Designing a nanobody against ribosomal protein uL29

The target was bacterial uL29, a small protein of the large ribosomal subunit. Its site was a mostly helical surface where aromatic and aliphatic side chains lay among lysines and arginines. Every structure and binding effect below came from computation, and none should be taken as a laboratory result.

Target sequence: MSKQEISRLRELSQQELLDERQEAKQELFNLKFQWMATRQLSNTARLRLLRQKVARINTLLRERELEGEEVNA

Starting nanobody: QVQLVESGGGLVQAGGSLRLSCAASGRTSDVIMYGWFRQAPGKERDIVAAIDVSDGSTYYADSVKGRFTISRDNAKNTVYLQMNSLKPEDTAVYYCNAILGLRGTDELYDSWGQGTQVTVSS

The predicted pose of the binder on its target:
């Protein structure tokens, strides 16, 4: 995942991150299913990139959650 | 490697129900999706249902929607297929399938169970 993509994700609102995660999860499901059903996948790198994107978004959402808790730790 | 063992098949009257189980063992943490397939005599093996390990999203073939339910018990590493309102055309060998995505690679692998026979009589 490029630094430009990471920077873009960091600029998104909470709701925008959730929407992007859902879209990435839907595409990821379709690629997994395509491979399961046909044993063919034209872009296996896309599957890996989507897994990385979901993981990055989860990290960003967790960071924002911790920032909301920092005052009382 | 992941090993899959199906159980729960048998003979049932039309309109009846069966619950298939698929016990997964081995490196189950690498599994990214489970599926149930079926193969009737002289036909190709067809997908019936699939469940995504990450969030539990499901897929069903049109011929089984509303009648079959795939589910997973994470604690037991077991995948189920609840089959209701069974029809003679559901007669087949049912196979559990898992696809694995190894960390750090684009390579995908799969594993199959040996199958369990389901026979639906009219």

Residues are numbered sequentially along each chain, without an antibody numbering scheme. Each round applied edits to the reference, the best design up to that point, beginning with the starting nanobody.

Round 1. After G35R, the binder was predicted to hold the target far more loosely than the reference did. Gly35, in the binder's CDR1, had only grazed target Met36, and the variant could not be placed reliably on the target. A long, charged side chain probably found no room where glycine had sat. The edit was dropped.

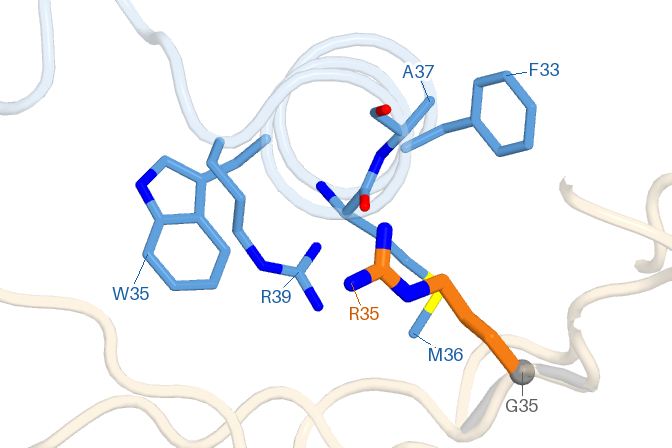
G35R overlaid on the reference pose near target Phe33, Trp35 and Met36, with the old side chain gray, the new one orange and target residues blue. In every panel, a dashed line is a polar contact in that particular model; only those that persist from model to model count as bonds in the text.

Round 2. Carrying D52E+L102F+D106R+D110S, the binder was severely impaired in predicted binding, and no dependable complex emerged. In the reference, binder Asp52 (CDR2) and Asp110 (CDR3) had formed salt bridges with target Lys32 and Arg39 respectively, while binder Leu102 made no lasting contact. Binder Asp106 had lain against target Arg48, so an arginine there may have been repelled, although no single edit could be blamed. The set was discarded.

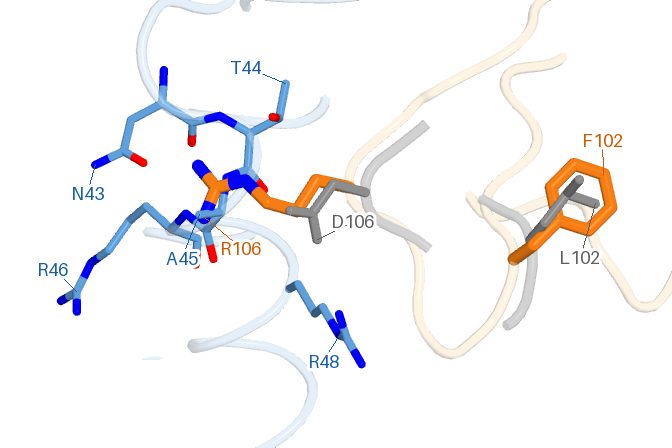
D106R and L102F overlaid on the reference pose near target Thr44, Ala45 and Arg48.

Round 3. The I32L+D52R+I99V+Y109H variant looked like a far worse binder in the predictions, with its position on the target uncertain. Binder Ile32 had touched target Lys32, binder Ile99 had rested on target Trp35 and Met36, and binder Tyr109 had only brushed that tryptophan. D52R was a plausible culprit, since it put a positive charge in place of the salt-bridge partner of target Lys32. None of the edits was kept.

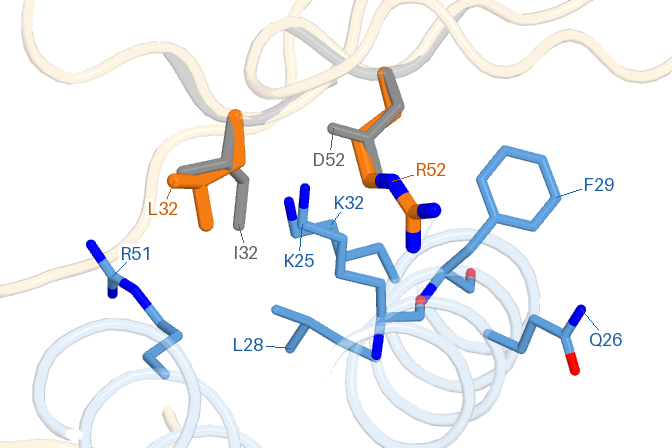
D52R and I32L overlaid on the reference pose near target Leu28, Phe29 and Lys32.

Round 4. After G101Q, the binder was predicted to grip the target more tightly. Gly101 in CDR3 had scarcely reached target Arg51, whereas the glutamine lay against target Arg48 and Arg51 and hydrogen-bonded to the latter through both backbone and side chain. Binder Ile32 also gained contact with target Leu47. A neutral amide can accept a hydrogen bond from arginine, and the added reach probably helped too. This variant became the reference.

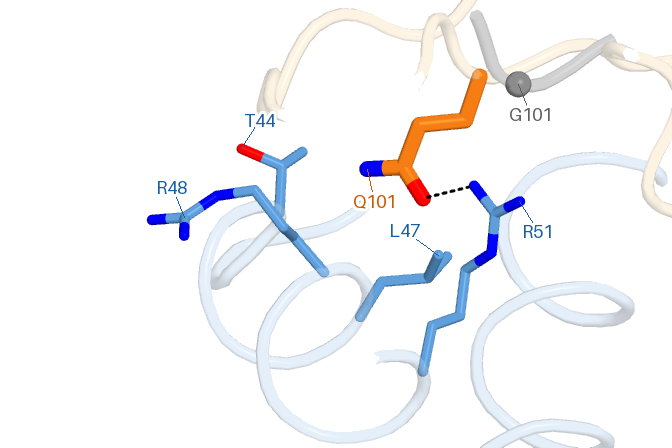
G101Q with target Leu47, Arg48 and Arg51.

Round 5. Carrying S54M+T105S, the binder was improved in predicted binding. In CDR2, Ser54 had only skimmed target Lys32, but methionine reached target Lys25, Leu28 and Val54, a patch whose hydrocarbon surfaces suit a flexible nonpolar chain. Binder position 105 stayed at the fringe of target Arg48, and binder Ala50 lost contact with target Phe33. The methionine was the likelier source of the gain, though it was not tested alone. Both edits were carried forward.

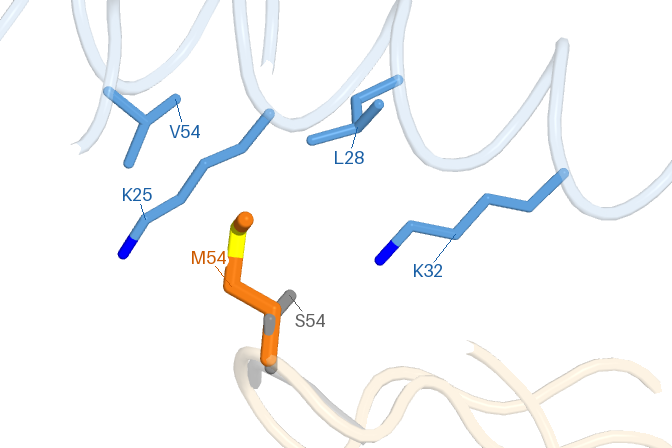
S54M with target Lys25, Leu28 and Val54.

Round 6. The D52K+M54Q+L108Y+D110V variant looked like a much poorer binder in the modelling, which found no trustworthy pose. The edits removed the binder's acidic partners for target Lys32 and Arg39, made its position 54 polar, and enlarged its Leu108, which had nestled against target Trp35, Thr44 and Leu47. Any of these could have hurt, and the reference stood.

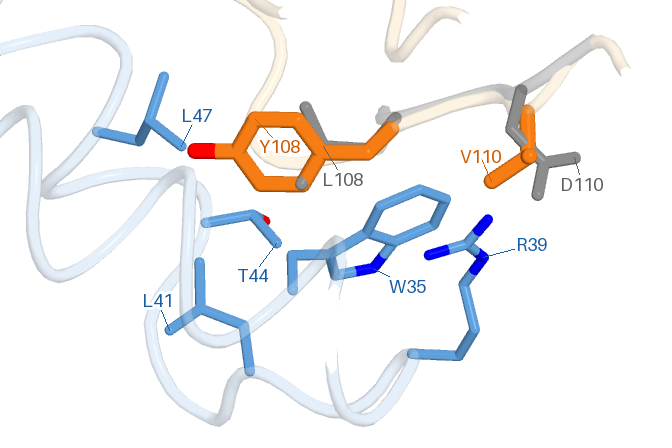
L108Y and D110V overlaid on the reference pose near target Trp35, Arg39 and Leu47.

Round 7. After S57T+Y59W+I99A+D110S, the binder was expected to hold on more tightly. In CDR2, Thr57 kept the contact with target Phe29, and Trp59 spanned target Phe29 and Phe33, where the tyrosine had engaged only Phe33. In CDR3, Ala99 largely withdrew from the target. Binder Ser110 still touched target Arg39, but the salt bridge was gone, as was the hydrogen bond from binder Asn97. Binder Ala50 regained target Phe33, and binder Leu108 reached target Leu41. Broader nonpolar contact may have outweighed the polar losses, but the credit belonged to the whole set, which entered the reference.

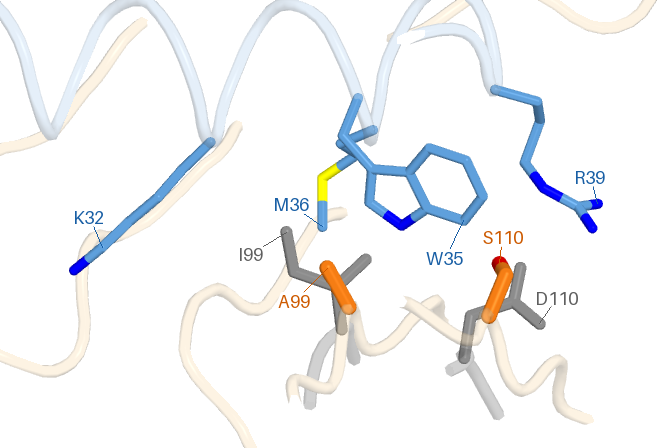
I99A and D110S with target Trp35, Met36 and Arg39.

Round 8. Carrying D55K+W59V, the binder was greatly impaired in predicted binding and had no convincing placement. Valine was probably too small to cover target Phe29 and Phe33 as binder Trp59 had. Binder Asp55 had been marginally in touch with target Lys25, so lysine there may also have brought like charges together. Both edits were rejected.

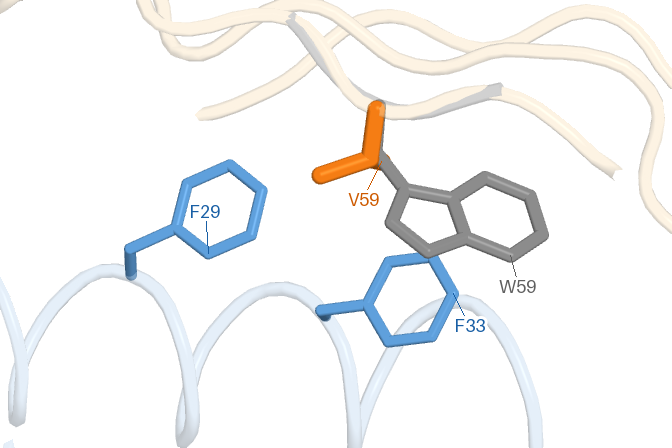
W59V overlaid on the reference pose near target Phe29 and Phe33.

Round 9. The L100I variant looked like neither a better nor a worse binder in the predictions. Neither side chain at this CDR3 position made sustained contact with the target. Neighbouring Gln101 slipped off target Arg48 without evident cost. Leu100 was retained.

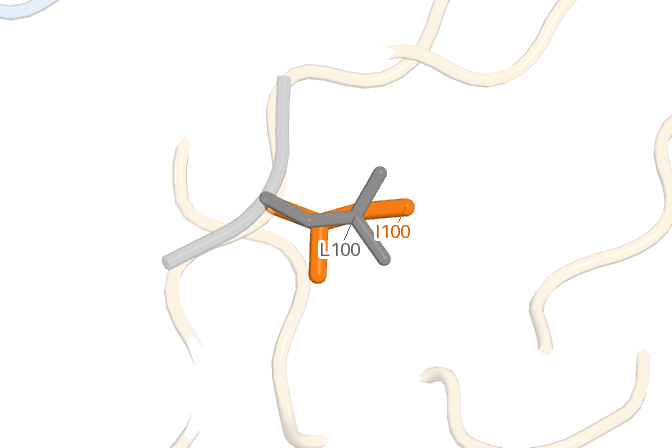
L100I, with no target residue close enough to be drawn.

Round 10. After M54S+T57S+W59Y+A99Q, the predicted hold on the target was far looser, and the pose was unreliable. The CDR2 edits restored starting residues, undoing the methionine that reached target Leu28 and the tryptophan that covered the target's phenylalanines. Since those starting residues had supported a pose before, the new binder Gln99, a polar group beside target Trp35 and Met36, may have added to the damage. The reference was unchanged.

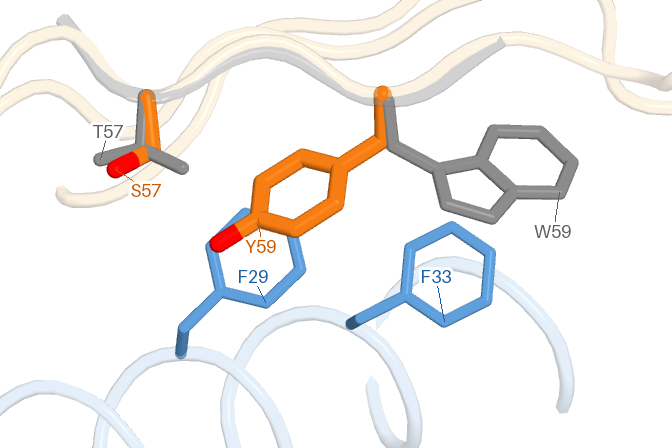
W59Y and T57S overlaid on the reference pose near target Phe29 and Phe33.

Round 11. Carrying Y109F, the binder was essentially unchanged in predicted binding. Both rings at this CDR3 position only brushed target Trp35, so the tyrosine hydroxyl apparently contributed little. The edit was not adopted.

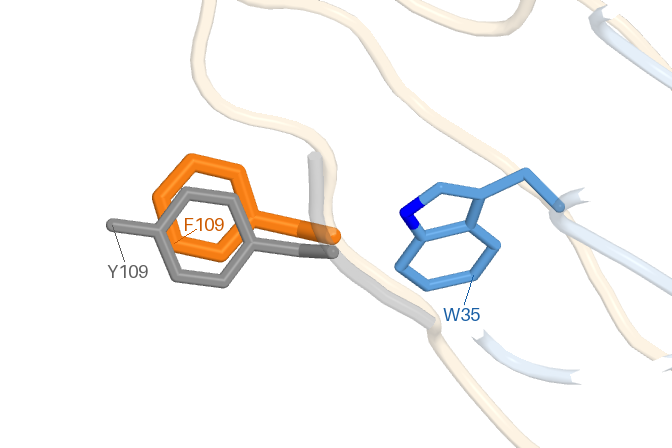
Y109F with target Trp35.

Round 12. The G35F variant looked like a far worse binder in the predictions. The new ring did contact target Phe33 and Met36, and binder Asn97 and Ala99 gained contacts nearby. However, binder Met33 lost both Phe33 and Met36 of the target, and framework Ile47 lost Met36. The ring seemed to displace its neighbours, suggesting, as arginine had, that the position could not take bulk. Gly35 stayed.

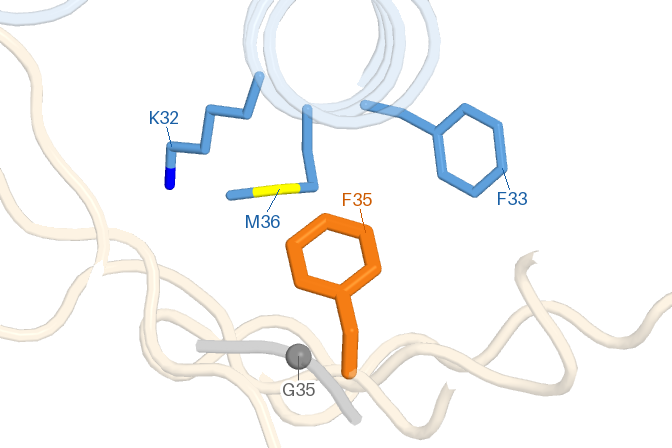
G35F with target Lys32, Phe33 and Met36.

Round 13. After W59Y+A99D+Y109F+S110D, the binder was predicted to hold on much more weakly, and no credible complex was found. Binder Tyr59 and Asp110 had worked in earlier designs, and Y109F alone had been neutral. Suspicion therefore fell on A99D, which would set a charge beside the target's nonpolar Trp35 and Met36, although the edit was not isolated. The set was abandoned.

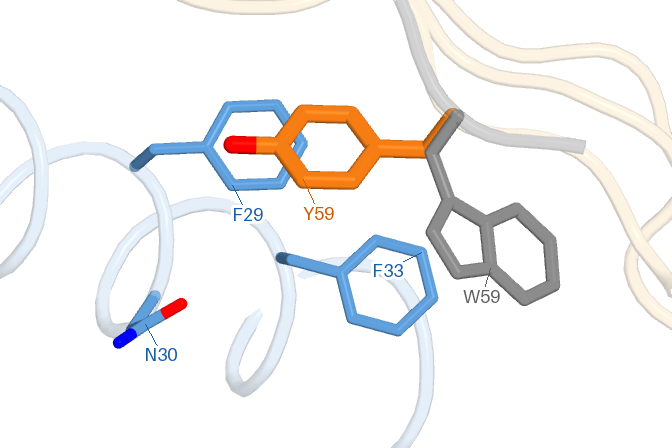
W59Y overlaid on the reference pose near target Phe29 and Phe33.

Round 14. Carrying I32T+G35K+L108I+S110H, the binder was badly impaired in predicted binding, with no settled pose. Binder Ile32 had contacted target Lys32 and Leu47, binder Leu108 had fitted among target Trp35, Leu41, Thr44 and Leu47, and binder Ser110 had touched target Arg39. Disturbing these may have mattered, but the earlier results at binder position 35 suggested that lysine there could have been enough. Nothing was carried forward.

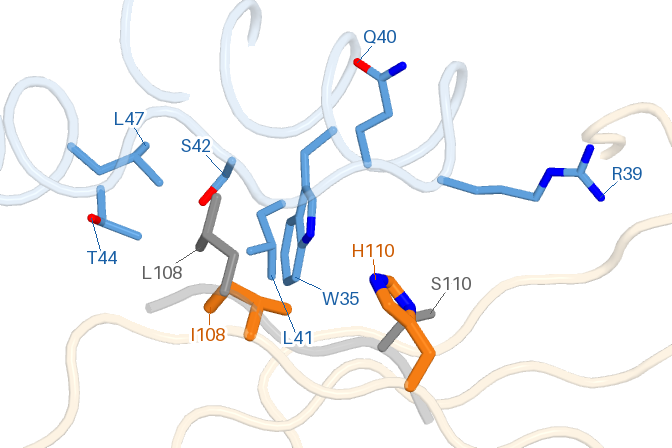
L108I and S110H with target Trp35, Arg39, Leu41 and Leu47.

Round 15. The M54R variant looked like a worse binder in the modelling. The arginine gave up the methionine's contacts with target Lys25, Leu28 and Val54 and came close to the like charge of target Arg51. Binder Asp106 gained contact with target Arg48, but binder Gln101 lost it, and binder Ile32 lost target Leu47 and a backbone hydrogen bond to target Lys32. Repulsion and lost nonpolar contact probably both counted. Met54 was kept.

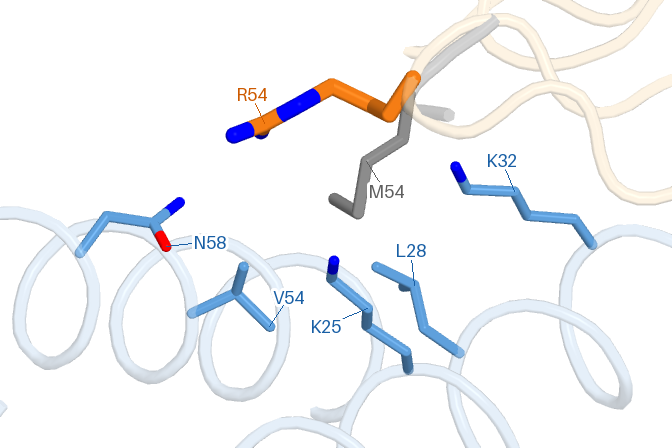
M54R with target Lys25, Leu28 and Val54.

Round 16. After A99S, the binder was predicted to hold the target about as tightly as the reference did. Serine, like alanine, only grazed target Trp35 and Met36, while binder Ile32 picked up target Arg51. A small, uncharged polar group seemed tolerable here, but Ala99 remained.

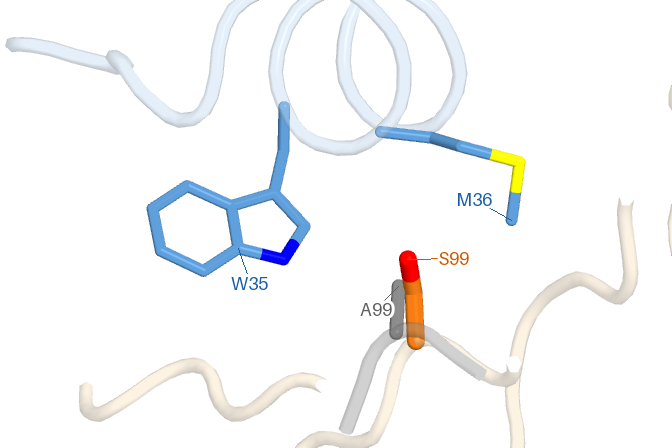
A99S with target Trp35 and Met36.

Round 17. Carrying M54I+S110R, the binder was heavily impaired in predicted binding. The shorter, branched isoleucine lost the methionine's patch and only skimmed target Leu28 and Lys32. Binder Arg110 added contacts with target Trp35 and Met36, including a hydrogen bond to the Met36 backbone, but sat near the positive charge of target Arg39. Lost reach, repulsion or both may have outweighed these gains, and the pair was dropped.

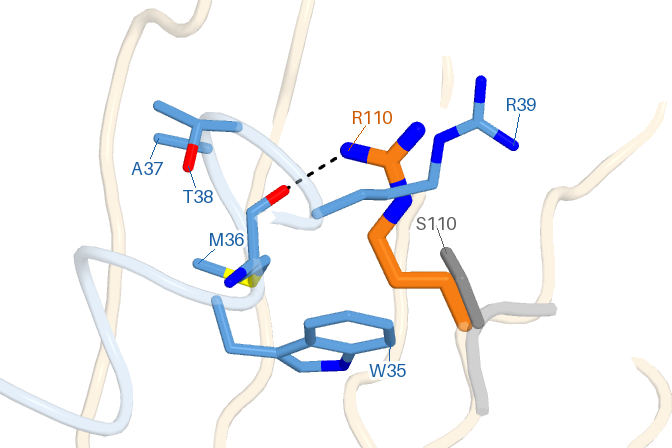
S110R with target Trp35, Met36 and Arg39.

Round 18. The Q101M+L108V variant looked about level with the reference in predicted binding. Binder Met101 lost the hydrogen bond to target Arg51 but lay along target Leu47, Arg48 and Arg51, and binder Asp106 gained contact with Arg48. Binder Val108 kept only target Trp35. Gains and losses may have cancelled, or both edits may have mattered little. The reference stood.

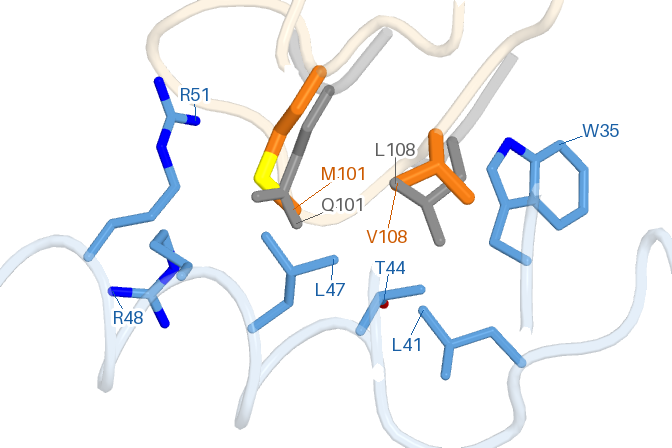
Q101M and L108V with target Trp35, Leu47, Arg48 and Arg51.

The best design overall came from round 7 and carried S54M+S57T+Y59W+I99A+G101Q+T105S+D110S. It was predicted to bind far better than the starting nanobody, with a confidently modelled interface.

Final nanobody: QVQLVESGGGLVQAGGSLRLSCAASGRTSDVIMYGWFRQAPGKERDIVAAIDVMDGTTWYADSVKGRFTISRDNAKNTVYLQMNSLKPEDTAVYYCNAALQLRGSDELYSSWGQGTQVTVSS

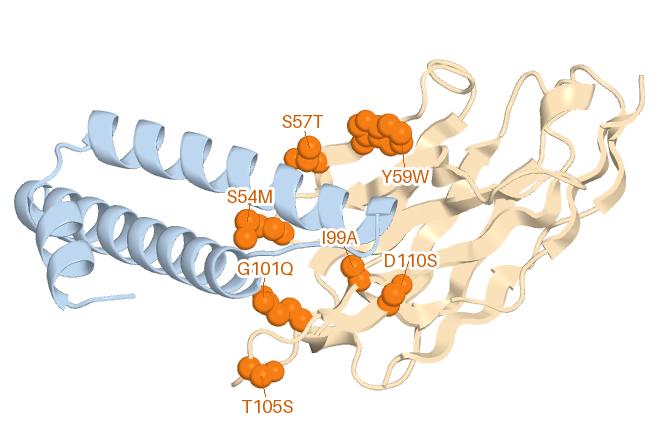
The whole final complex, with the target pale blue, the binder pale orange and side chains that differ from the start as orange spheres.

Taken together, the predictions favored broad nonpolar coverage of target Phe29, Phe33 and Met36, supplied by binder Met33, Phe37, Ile47, Ala50, Thr57 and Trp59. They favored a long, flexible nonpolar side chain at binder position 54 for target Lys25, Leu28 and Val54. Binder Ile32 and Leu108 covered target Leu47, with the leucine also reaching target Trp35 and Leu41.

For the target's basic residues, the predictions favored acidic or neutral partners. Binder Asp52 and Asp106 formed salt bridges with target Lys32 and Arg48, though neither was tested alone. Binder position 101 did well with glutamine, or possibly methionine, reaching target Arg48 and Arg51, and serine at binder position 110 sufficed beside target Arg39. Conservative changes at binder positions 99, 100 and 109 made little difference. The clearest things to avoid were bulk in place of binder Gly35 and positive charge at binder position 54. Less certainly, because the evidence came from combined edits, the predictions also disfavored a small residue at binder position 59, an acid at 99, and positive charge at 52, 55, 106 or 110, facing the target's lysines and arginines.